The target was the iron-sulfur-dependent beta subunit of L-serine ammonia-lyase from Eubacteriales.

Target sequence: MDVSIFSVLGPVMIGPSSSHTAGAARLSKAAARIAGGRIKKVSFGLHGSFAKTYKGHATDKALLAGVLGLDEQDENIIRSYELADKSGLKYEFYTTDLGDVHENSVKMDFLMQDGRTVSVTGSSVGGGEIEILEKRYDSLF

Starting nanobody binder, numbered sequentially along the chain: DVQLVESGGGLVQPGGSLRLSCAASESIVPDNSMAWYRQGPGEQRELVAVIFVHGGTIYADSVKGRFTISRDNAKNMVYLLMSNLRPEDTAVYYCNRIRRGPWGQGTQVTVSS

This is the structural model for those sequences.
């Protein structure tokens, strides 16, 4: 029997995540905190190295996991799409050029359950560290 | 470390209701997905319900439609409203962030006919 979503979410020992994956998850979790509420949909605009490498480094799953409020552990990250789908979080990923910013940058556009919109742009700058570059509230993405 | 204090358990008859509460010593509830787990006699701890930061919820099939997980971010609290309780719901109930220790003491729920 394949591992069920509840088996993955239960108490289990898991290994450390990579610093690249951890940074992405920390960045999106910080962005979700800045959005400040219940999120209906998140749209990720991937820049530079994130856009070029996300599939090979699980960046898309890590970004989604952070918005879901998960630990940056690898086991939870590998199931982020399944968790988002089952919990009703809407999401999309696209590539974009954010201009003169760090290669590991992403724009995160949140549509909140109460109708507010919040946009957060940030970067994963190495060693799991993050920078928030811009915040916009109730903007047209 | 975060300290978790579960409360609200007790002895109820089948078909009864209880509301469990979870208090955390640090402000973790607003930033984290939270879950209720339970451990029955001689069993492993199992996931019962999850509430995600975005507000979505997931329930184990055995409790779906009977249990409701909720949170109060301002109070840093998580709740589990249990209704139509059955003897098989008898367990120690724990709250935590997903896949995190350490655990609190839990709160005993006993459903006895």
């Amino acid at each position: 029997m394949d591992v069920s979503i509840f088996s993955v979410l239960g108490p289990v020992m898991i290994g450390p995540s990579s610093s690249h994956t951890a940074g992405a998850a920390r960045l999106s979790k910080a962005a979700a905190r800045i959005a400040g509420g219940r999120i209906k949909k998140v749209s990720f605009g991937l820049h530079g190295s994130f856009a070029k490498t996300y599939k090979g480094h699980a960046t898309d799953k890590a970004l989604l996991a952070g918005v879901l409020g998960l630990d940056e552990q690898d086991e939870n990250i590998i199931r982020s799409y399944e968790l988002a789908d089952k919990s009703g979080l809407k999401y999309e990923f696209y590539t974009t050029d954010l201009g003169d910013v760090h290669e590991n940058s992403v724009k995160m556009d949140f549509l909140m359950q109460d109708g507010r919109t919040v946009s957060v742009t940030g970067s994963s700058v190495g060693g799991g560290e993050i920078e928030i570059l811009e915040k916009r509230y109730d903007s047209l993405f | 470390d975060v300290q978790l204090v579960e409360s609200g358990g007790g002895l109820v008859q089948p078909g009864g209701s209880l509301r469990l509460s979870c208090a955390a010593s640090e402000s973790i509830v607003p930033d984290n997905s939270m879950a209720w787990y339970r451990q029955g006699p001689g069993e492993q701890r199992e996931l019962v319900a999850v509430i995600f930061v975005h507000g979505g919820t997931i329930y184990a099939d055995s409790v779906k439609g009977r249990f409701t997980i909720s949170r109060d971010n301002a109070k840093n609290m998580v709740y589990l409203l249990m209704s139509n309780l059955r003897p098989e719901d008898t367990a120690v109930y724990y709250c935590n962030r997903i896949r995190r220790g350490p655990w609190g003491q839990g709160t005993q729920v006993t459903v006895s006919s």

Every structure here was modeled, so each effect on binding should be read as a prediction rather than a measurement.

The first round changed isoleucine 58 to phenylalanine in the binder's CDR2, and the variant ranked worse than the starting design, which remained the reference. Ile58 had rested against target Phe6, Lys86 and Ser87. The ring may have been too bulky there, but the variant could not be placed reliably on the target.

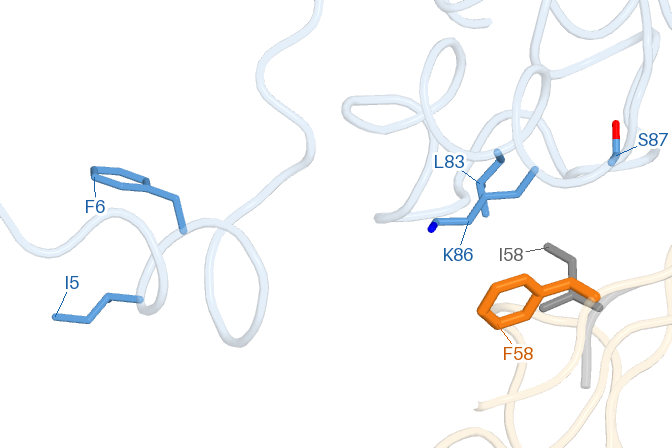
Isoleucine 58 to phenylalanine, with the old side chain in gray, the new one in orange and target residues, including Phe6, Lys86 and Ser87, in blue. Only one of the repeated predictions is pictured each time, with dashes for its possible hydrogen bonds; the text goes by what most predictions agree on, which may be fewer bonds.

Changing arginine 100 to aspartate in CDR3 was predicted to be tolerated, with no gain to carry forward. Arg100 had formed a salt bridge with target Asp71, whereas Asp100 found no lasting partner. That bridge apparently contributed little.

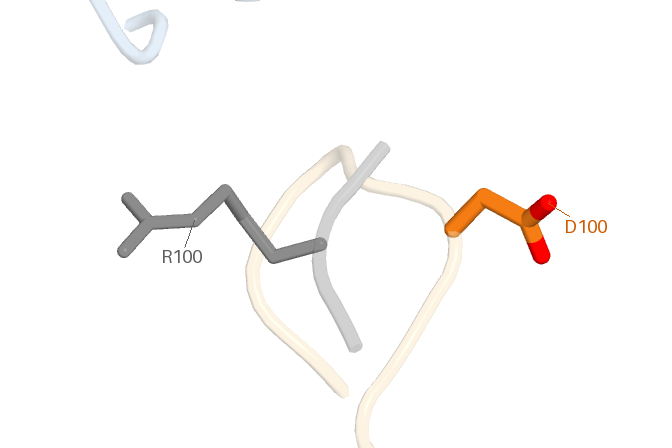
Arginine 100 to aspartate, with the old binder laid onto the new pose and no target residue near enough to draw.

The next round combined phenylalanine 52 to leucine in CDR2 with arginine 99 to leucine in CDR3, and scored below the reference. Phe52 had lain against target Leu68, Leu83 and Ser87. Arg99 had hydrogen-bonded to the backbone of target Val8 and touched Leu9, Val12 and Glu75. No dependable model of the complex emerged, and the loss could not be assigned to either change.

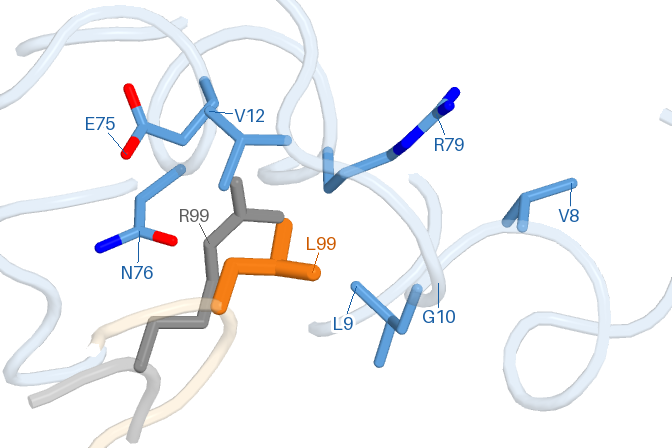
Arginine 99 to leucine, near target Val8, Leu9, Val12 and Glu75.

Predicted affinity fell with aspartate 31 to arginine in CDR1. Asp31 had made a salt bridge with target Arg33. Although the variant's placement was uncertain, trading that attraction for two neighboring positive charges was a likely cause.

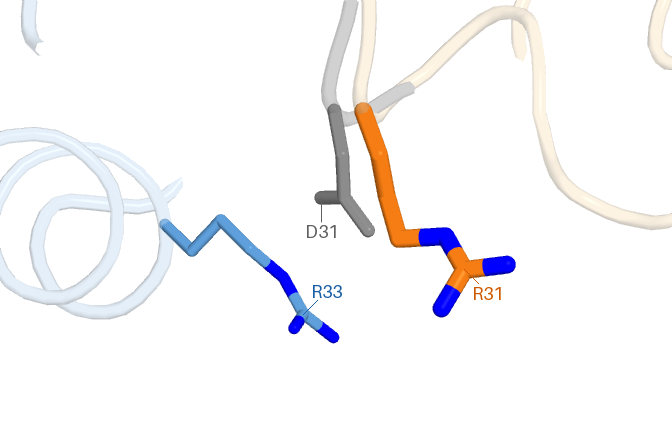
Aspartate 31 to arginine, beside target Arg33.

Serine 33 to alanine, also in CDR1, ranked far better and became the reference. Removing the hydroxyl cost a hydrogen bond to the backbone of target Leu68, while the main-chain bond to target Gly69 survived. Binder Val53 now made its own backbone bond with Leu68, and binder Arg99 gained a bond to the backbone of target Gly10. The smaller side chain may have let the binder settle more snugly against the target's main chain.

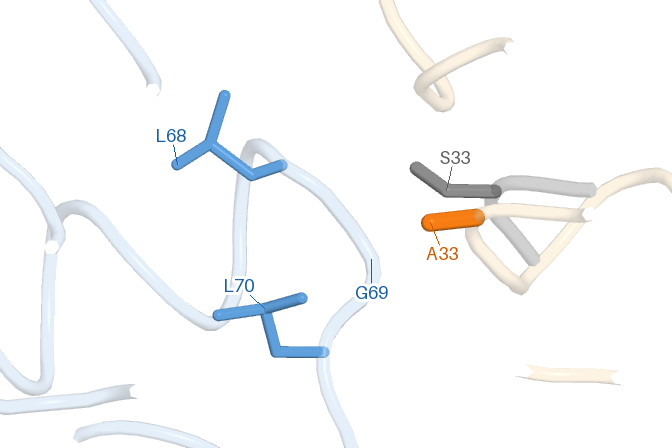
Serine 33 to alanine, with target Leu68, Gly69 and Leu70.

With Ala33 in place, valine 53 to phenylalanine in CDR2 was computed to be unfavorable. Phe53 kept valine's contacts with target Leu68 and Gly69 and also reached Ala32, Arg33 and Val67. Elsewhere, binder Asp31 gained a hydrogen bond to target Lys29, and binder Arg99 lost its bond to target Gly10. The broader contact did not explain the decline, though the ring may have crowded the site.

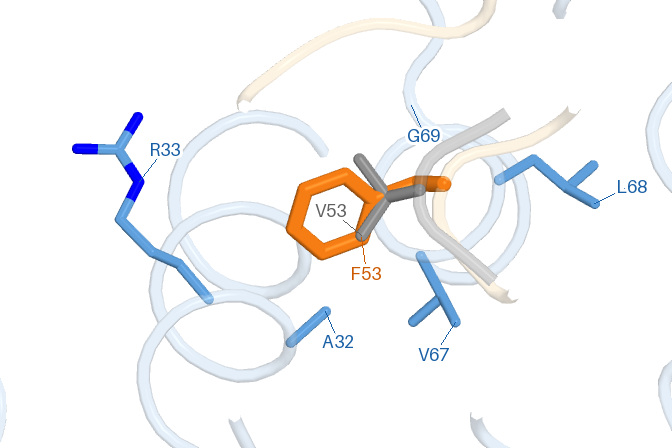
Valine 53 to phenylalanine, among target Ala32, Arg33, Val67, Leu68 and Gly69.

Asparagine 32 to glycine in CDR1 scored far below the reference. Asn32 had hydrogen-bonded to target Lys29, whereas Gly32 only grazed target Gly69, and the bond from binder Arg99 to target Gly10 also disappeared. Besides removing a polar contact, glycine may have made the loop too flexible.

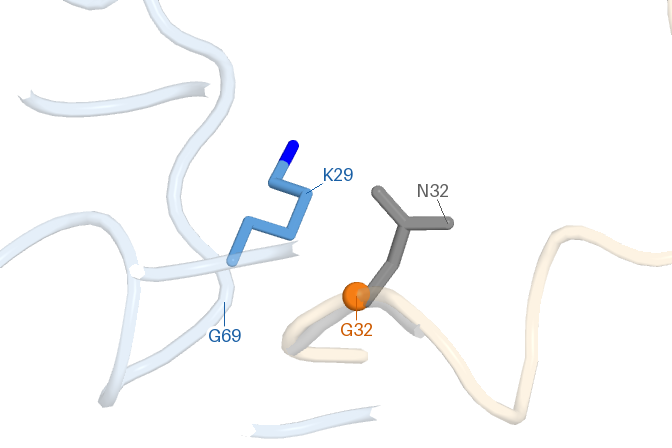
Asparagine 32 to glycine, with target Lys29 and Gly69.

In CDR2, glycine 56 to serine was predicted to be severely damaging. Gly56 had only brushed target Ser87, and the variant had no well-defined binding position, so contacts offered little explanation. Glycine fits tight spaces and adopts backbone angles that other residues resist, and either property might have mattered.

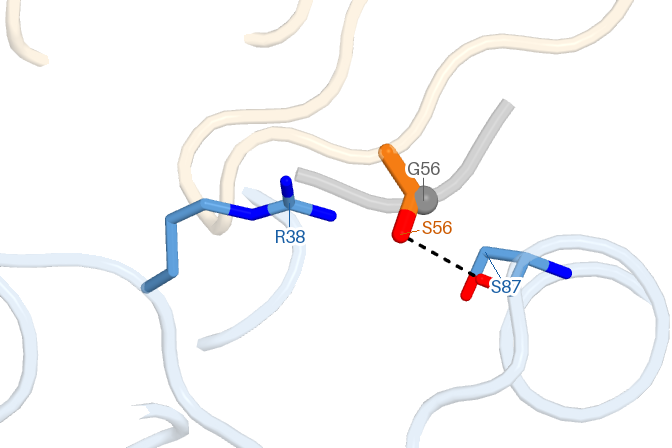
Glycine 56 to serine, near target Arg38 and Ser87.

A round pairing alanine 33 to methionine with threonine 57 to asparagine ranked far worse. Ala33 had bonded backbone to backbone with target Gly69, while Thr57 in CDR2 had scarcely met target Lys86 and Ser87. The new complex could not be modeled with confidence. A long side chain at the close approach to Gly69 was a plausible cause, but this round did not separate the changes.

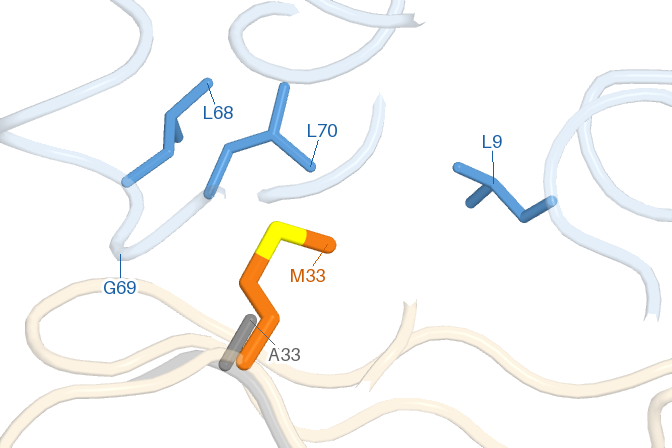
Alanine 33 to methionine, with target Leu9, Leu68, Gly69 and Leu70.

With valine 53 to alanine, predicted affinity rose, and the change joined Ala33 in the reference. Ala53 gave up valine's packing against target Leu68 and Gly69 but preserved the backbone hydrogen bond with Leu68. Together with the phenylalanine result, this suggested that the position worked mainly through its backbone and gained nothing from hydrophobic bulk.

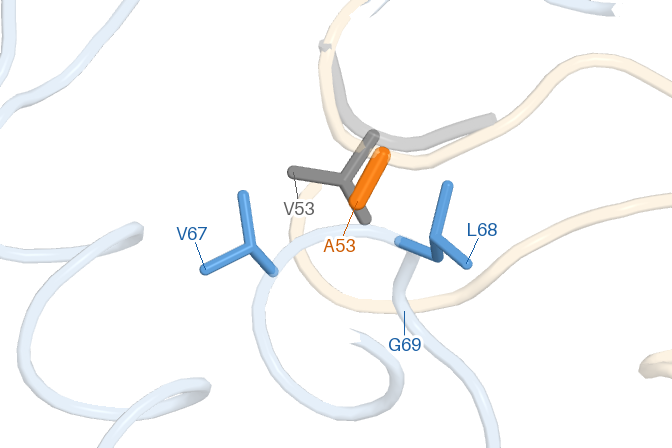
Valine 53 to alanine, beside target Val67, Leu68 and Gly69.

Glycine 55 to aspartate and glycine 56 to tyrosine, made together in CDR2, were computed to be strongly unfavorable. Asp55 touched target Arg38 but lacked glycine's backbone hydrogen bond to it. Tyr56 lay against target Lys86 and Ser87 and bonded to the Lys86 backbone. Meanwhile, binder His54 lost its backbone bond with target Ile39, and binder Phe52 and Ile58 lost contact with target Leu83 and Lys86, respectively. The new contacts seemingly came at the expense of the whole loop's fit.

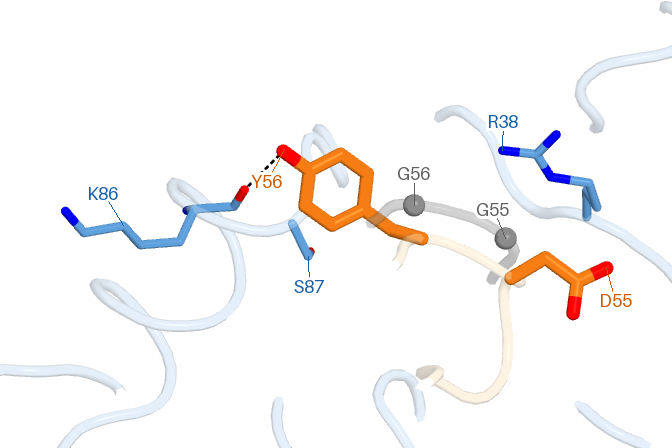
Glycine 55 to aspartate and glycine 56 to tyrosine, with target Arg38, Lys86 and Ser87.

Next came valine 50 to proline in CDR2 with arginine 99 to serine in CDR3. The pair scored above the reference, and both were carried forward. Val50 had lacked a consistent partner, whereas Pro50 met the ring of target Phe6. Arg99, by then modeled in a salt bridge with target Asp71, gave way to a serine hydrogen-bonded to target Asn76, and binder Ala33 gained packing against target Gly69. Either the nonpolar contact or the shorter polar side chain could have helped.

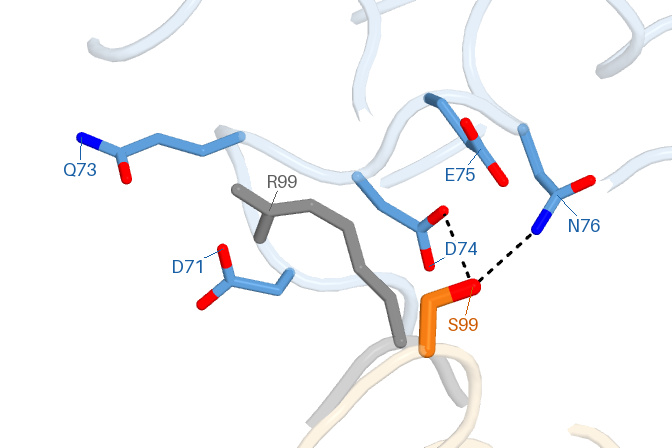
Arginine 99 to serine, near target Asp71, Asp74 and Asn76.

Alanine 53 to asparagine with threonine 57 to tyrosine left predicted affinity about level, and the reference stood. Asn53 kept the backbone bond with target Leu68 and added packing against Leu68 and Gly69, while binder Asp31 gained a backbone bond to target Lys29. Tyr57, like threonine, only skimmed target Lys86 and Ser87. Position 53 could thus hold more than alanine, at least in this pairing, but the added contacts brought no net benefit.

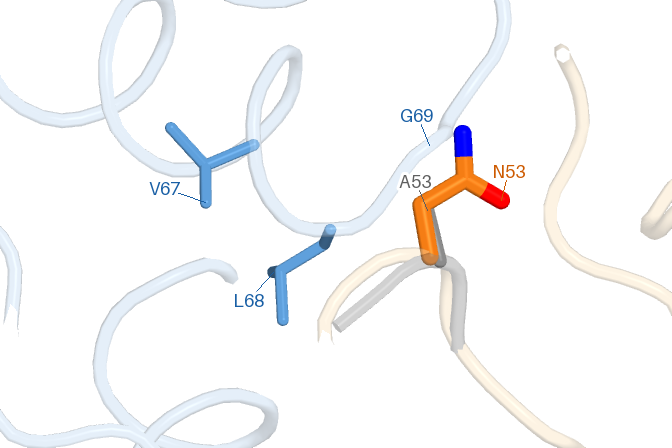
Alanine 53 to asparagine, beside target Val67, Leu68 and Gly69.

In CDR3, isoleucine 98 to tyrosine with serine 99 to threonine was computed to be neutral and was not retained. Tyr98 kept the contact with target Leu70 and extended to Asn76, while the hydrogen bond from position 99 moved from target Asn76 to Asp74. Binder Leu47, Ile58 and Ala60 all lost contact with target Phe6, so a gain in one region may have offset a loss in another.

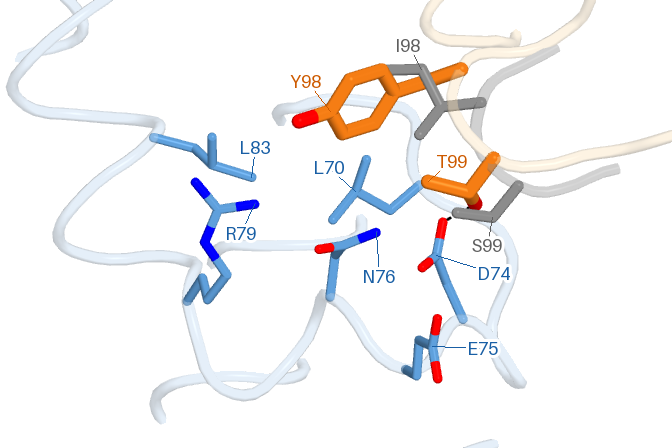
Isoleucine 98 to tyrosine and serine 99 to threonine, near target Leu70, Asp74 and Asn76.

Alanine 33 to leucine made predicted affinity fall sharply. Ala33 had both touched and hydrogen-bonded to target Gly69, and the leucine variant found no convincing orientation on the target. This single change supported what the methionine round had suggested: there was probably no room for a large side chain here.

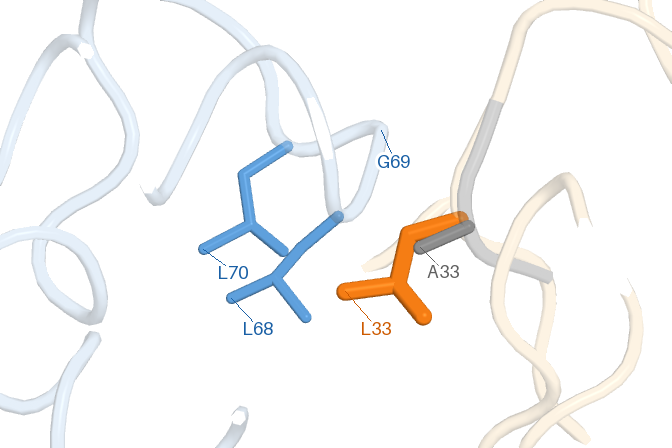
Alanine 33 to leucine, with the variant laid onto the earlier design's pose beside target Leu68, Gly69 and Leu70.

Isoleucine 58 to glutamine ranked far worse than the reference. Ile58 had spanned target Ile5, Phe6, Lys86 and Ser87, but Gln58 kept only Lys86, and new packing between binder His54 and target Ser87 did not compensate. A polar amide presumably suited the nonpolar Ile5 and Phe6 poorly. Since phenylalanine had also scored below isoleucine, shape seemed to matter along with hydrophobicity.

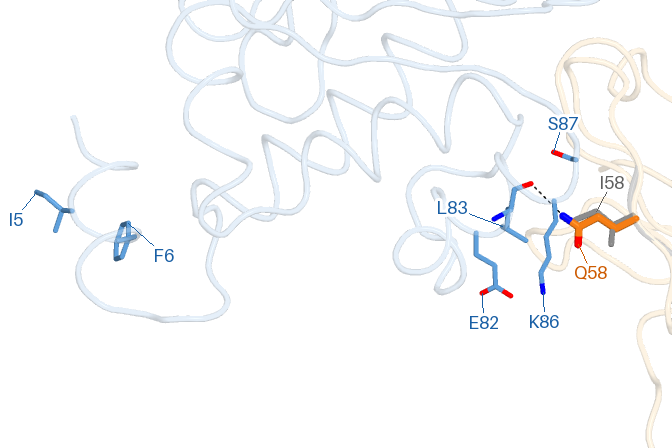
Isoleucine 58 to glutamine, near target Ile5, Phe6, Lys86 and Ser87.

Changing histidine 54 to leucine in CDR2 was predicted to be highly damaging. His54 had nestled against target Ile39 and Leu89, paired its backbone with that of Ile39, and hydrogen-bonded to both the side chain and backbone of target Ser87. Leucine's side chain cannot form hydrogen bonds, which may account for the loss, although its model was too uncertain to show this.

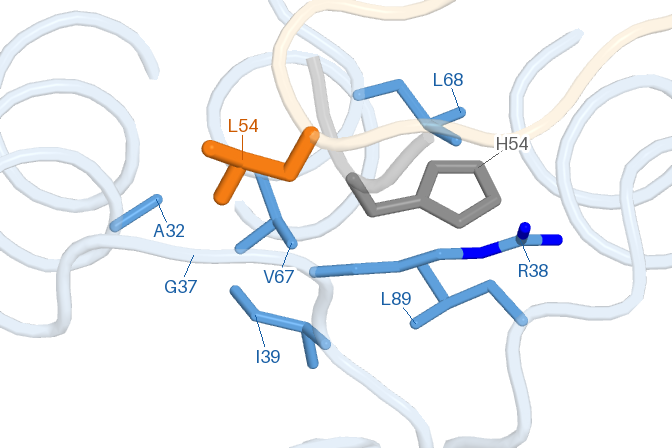
Histidine 54 to leucine, near target Arg38, Ile39, Leu68 and Leu89.

The best design overall carried serine 33 to alanine, valine 50 to proline, valine 53 to alanine and arginine 99 to serine. It ranked far better than the start, and its interface was modeled with confidence.

Final sequence: DVQLVESGGGLVQPGGSLRLSCAASESIVPDNAMAWYRQGPGEQRELVAPIFAHGGTIYADSVKGRFTISRDNAKNMVYLLMSNLRPEDTAVYYCNRISRGPWGQGTQVTVSS

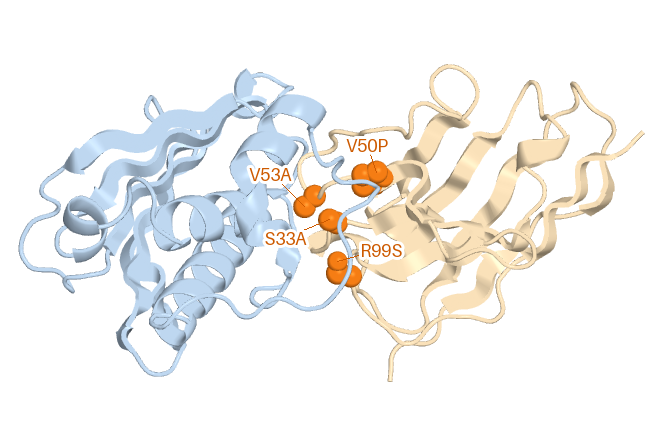
The whole final complex, with the target in pale blue, the binder in pale orange and the side chains that differ from the start as orange spheres.

The predictions favored a binder whose main chain lay close to target Leu68 and Gly69, with alanine at positions 33 and 53. Nearby, they favored the polar pairs of binder Asp31 with target Arg33 and binder Asn32 with target Lys29. In CDR2, the preferred residues were His54, which combined packing with hydrogen bonds to target Ser87, glycine at 56 and possibly 55, and the branched, nonpolar Ile58 against target Ile5 and Phe6. Binder Pro50 by target Phe6, Phe52 by target Leu68 and Leu83, and Ser99 by target Asn76 also belonged to the favored interface, although each was tested only in paired changes.

The predictions disfavored large side chains at binder position 33, an aromatic ring at 53, a positive charge at 31, glycine at 32, leucine at 54, replacement of Gly56, and phenylalanine or glutamine at 58. The salt bridge from binder Arg100 appeared dispensable. On this surface, the models tended to reward a close backbone fit and well-placed hydrogen bonds over the extra contact offered by larger side chains.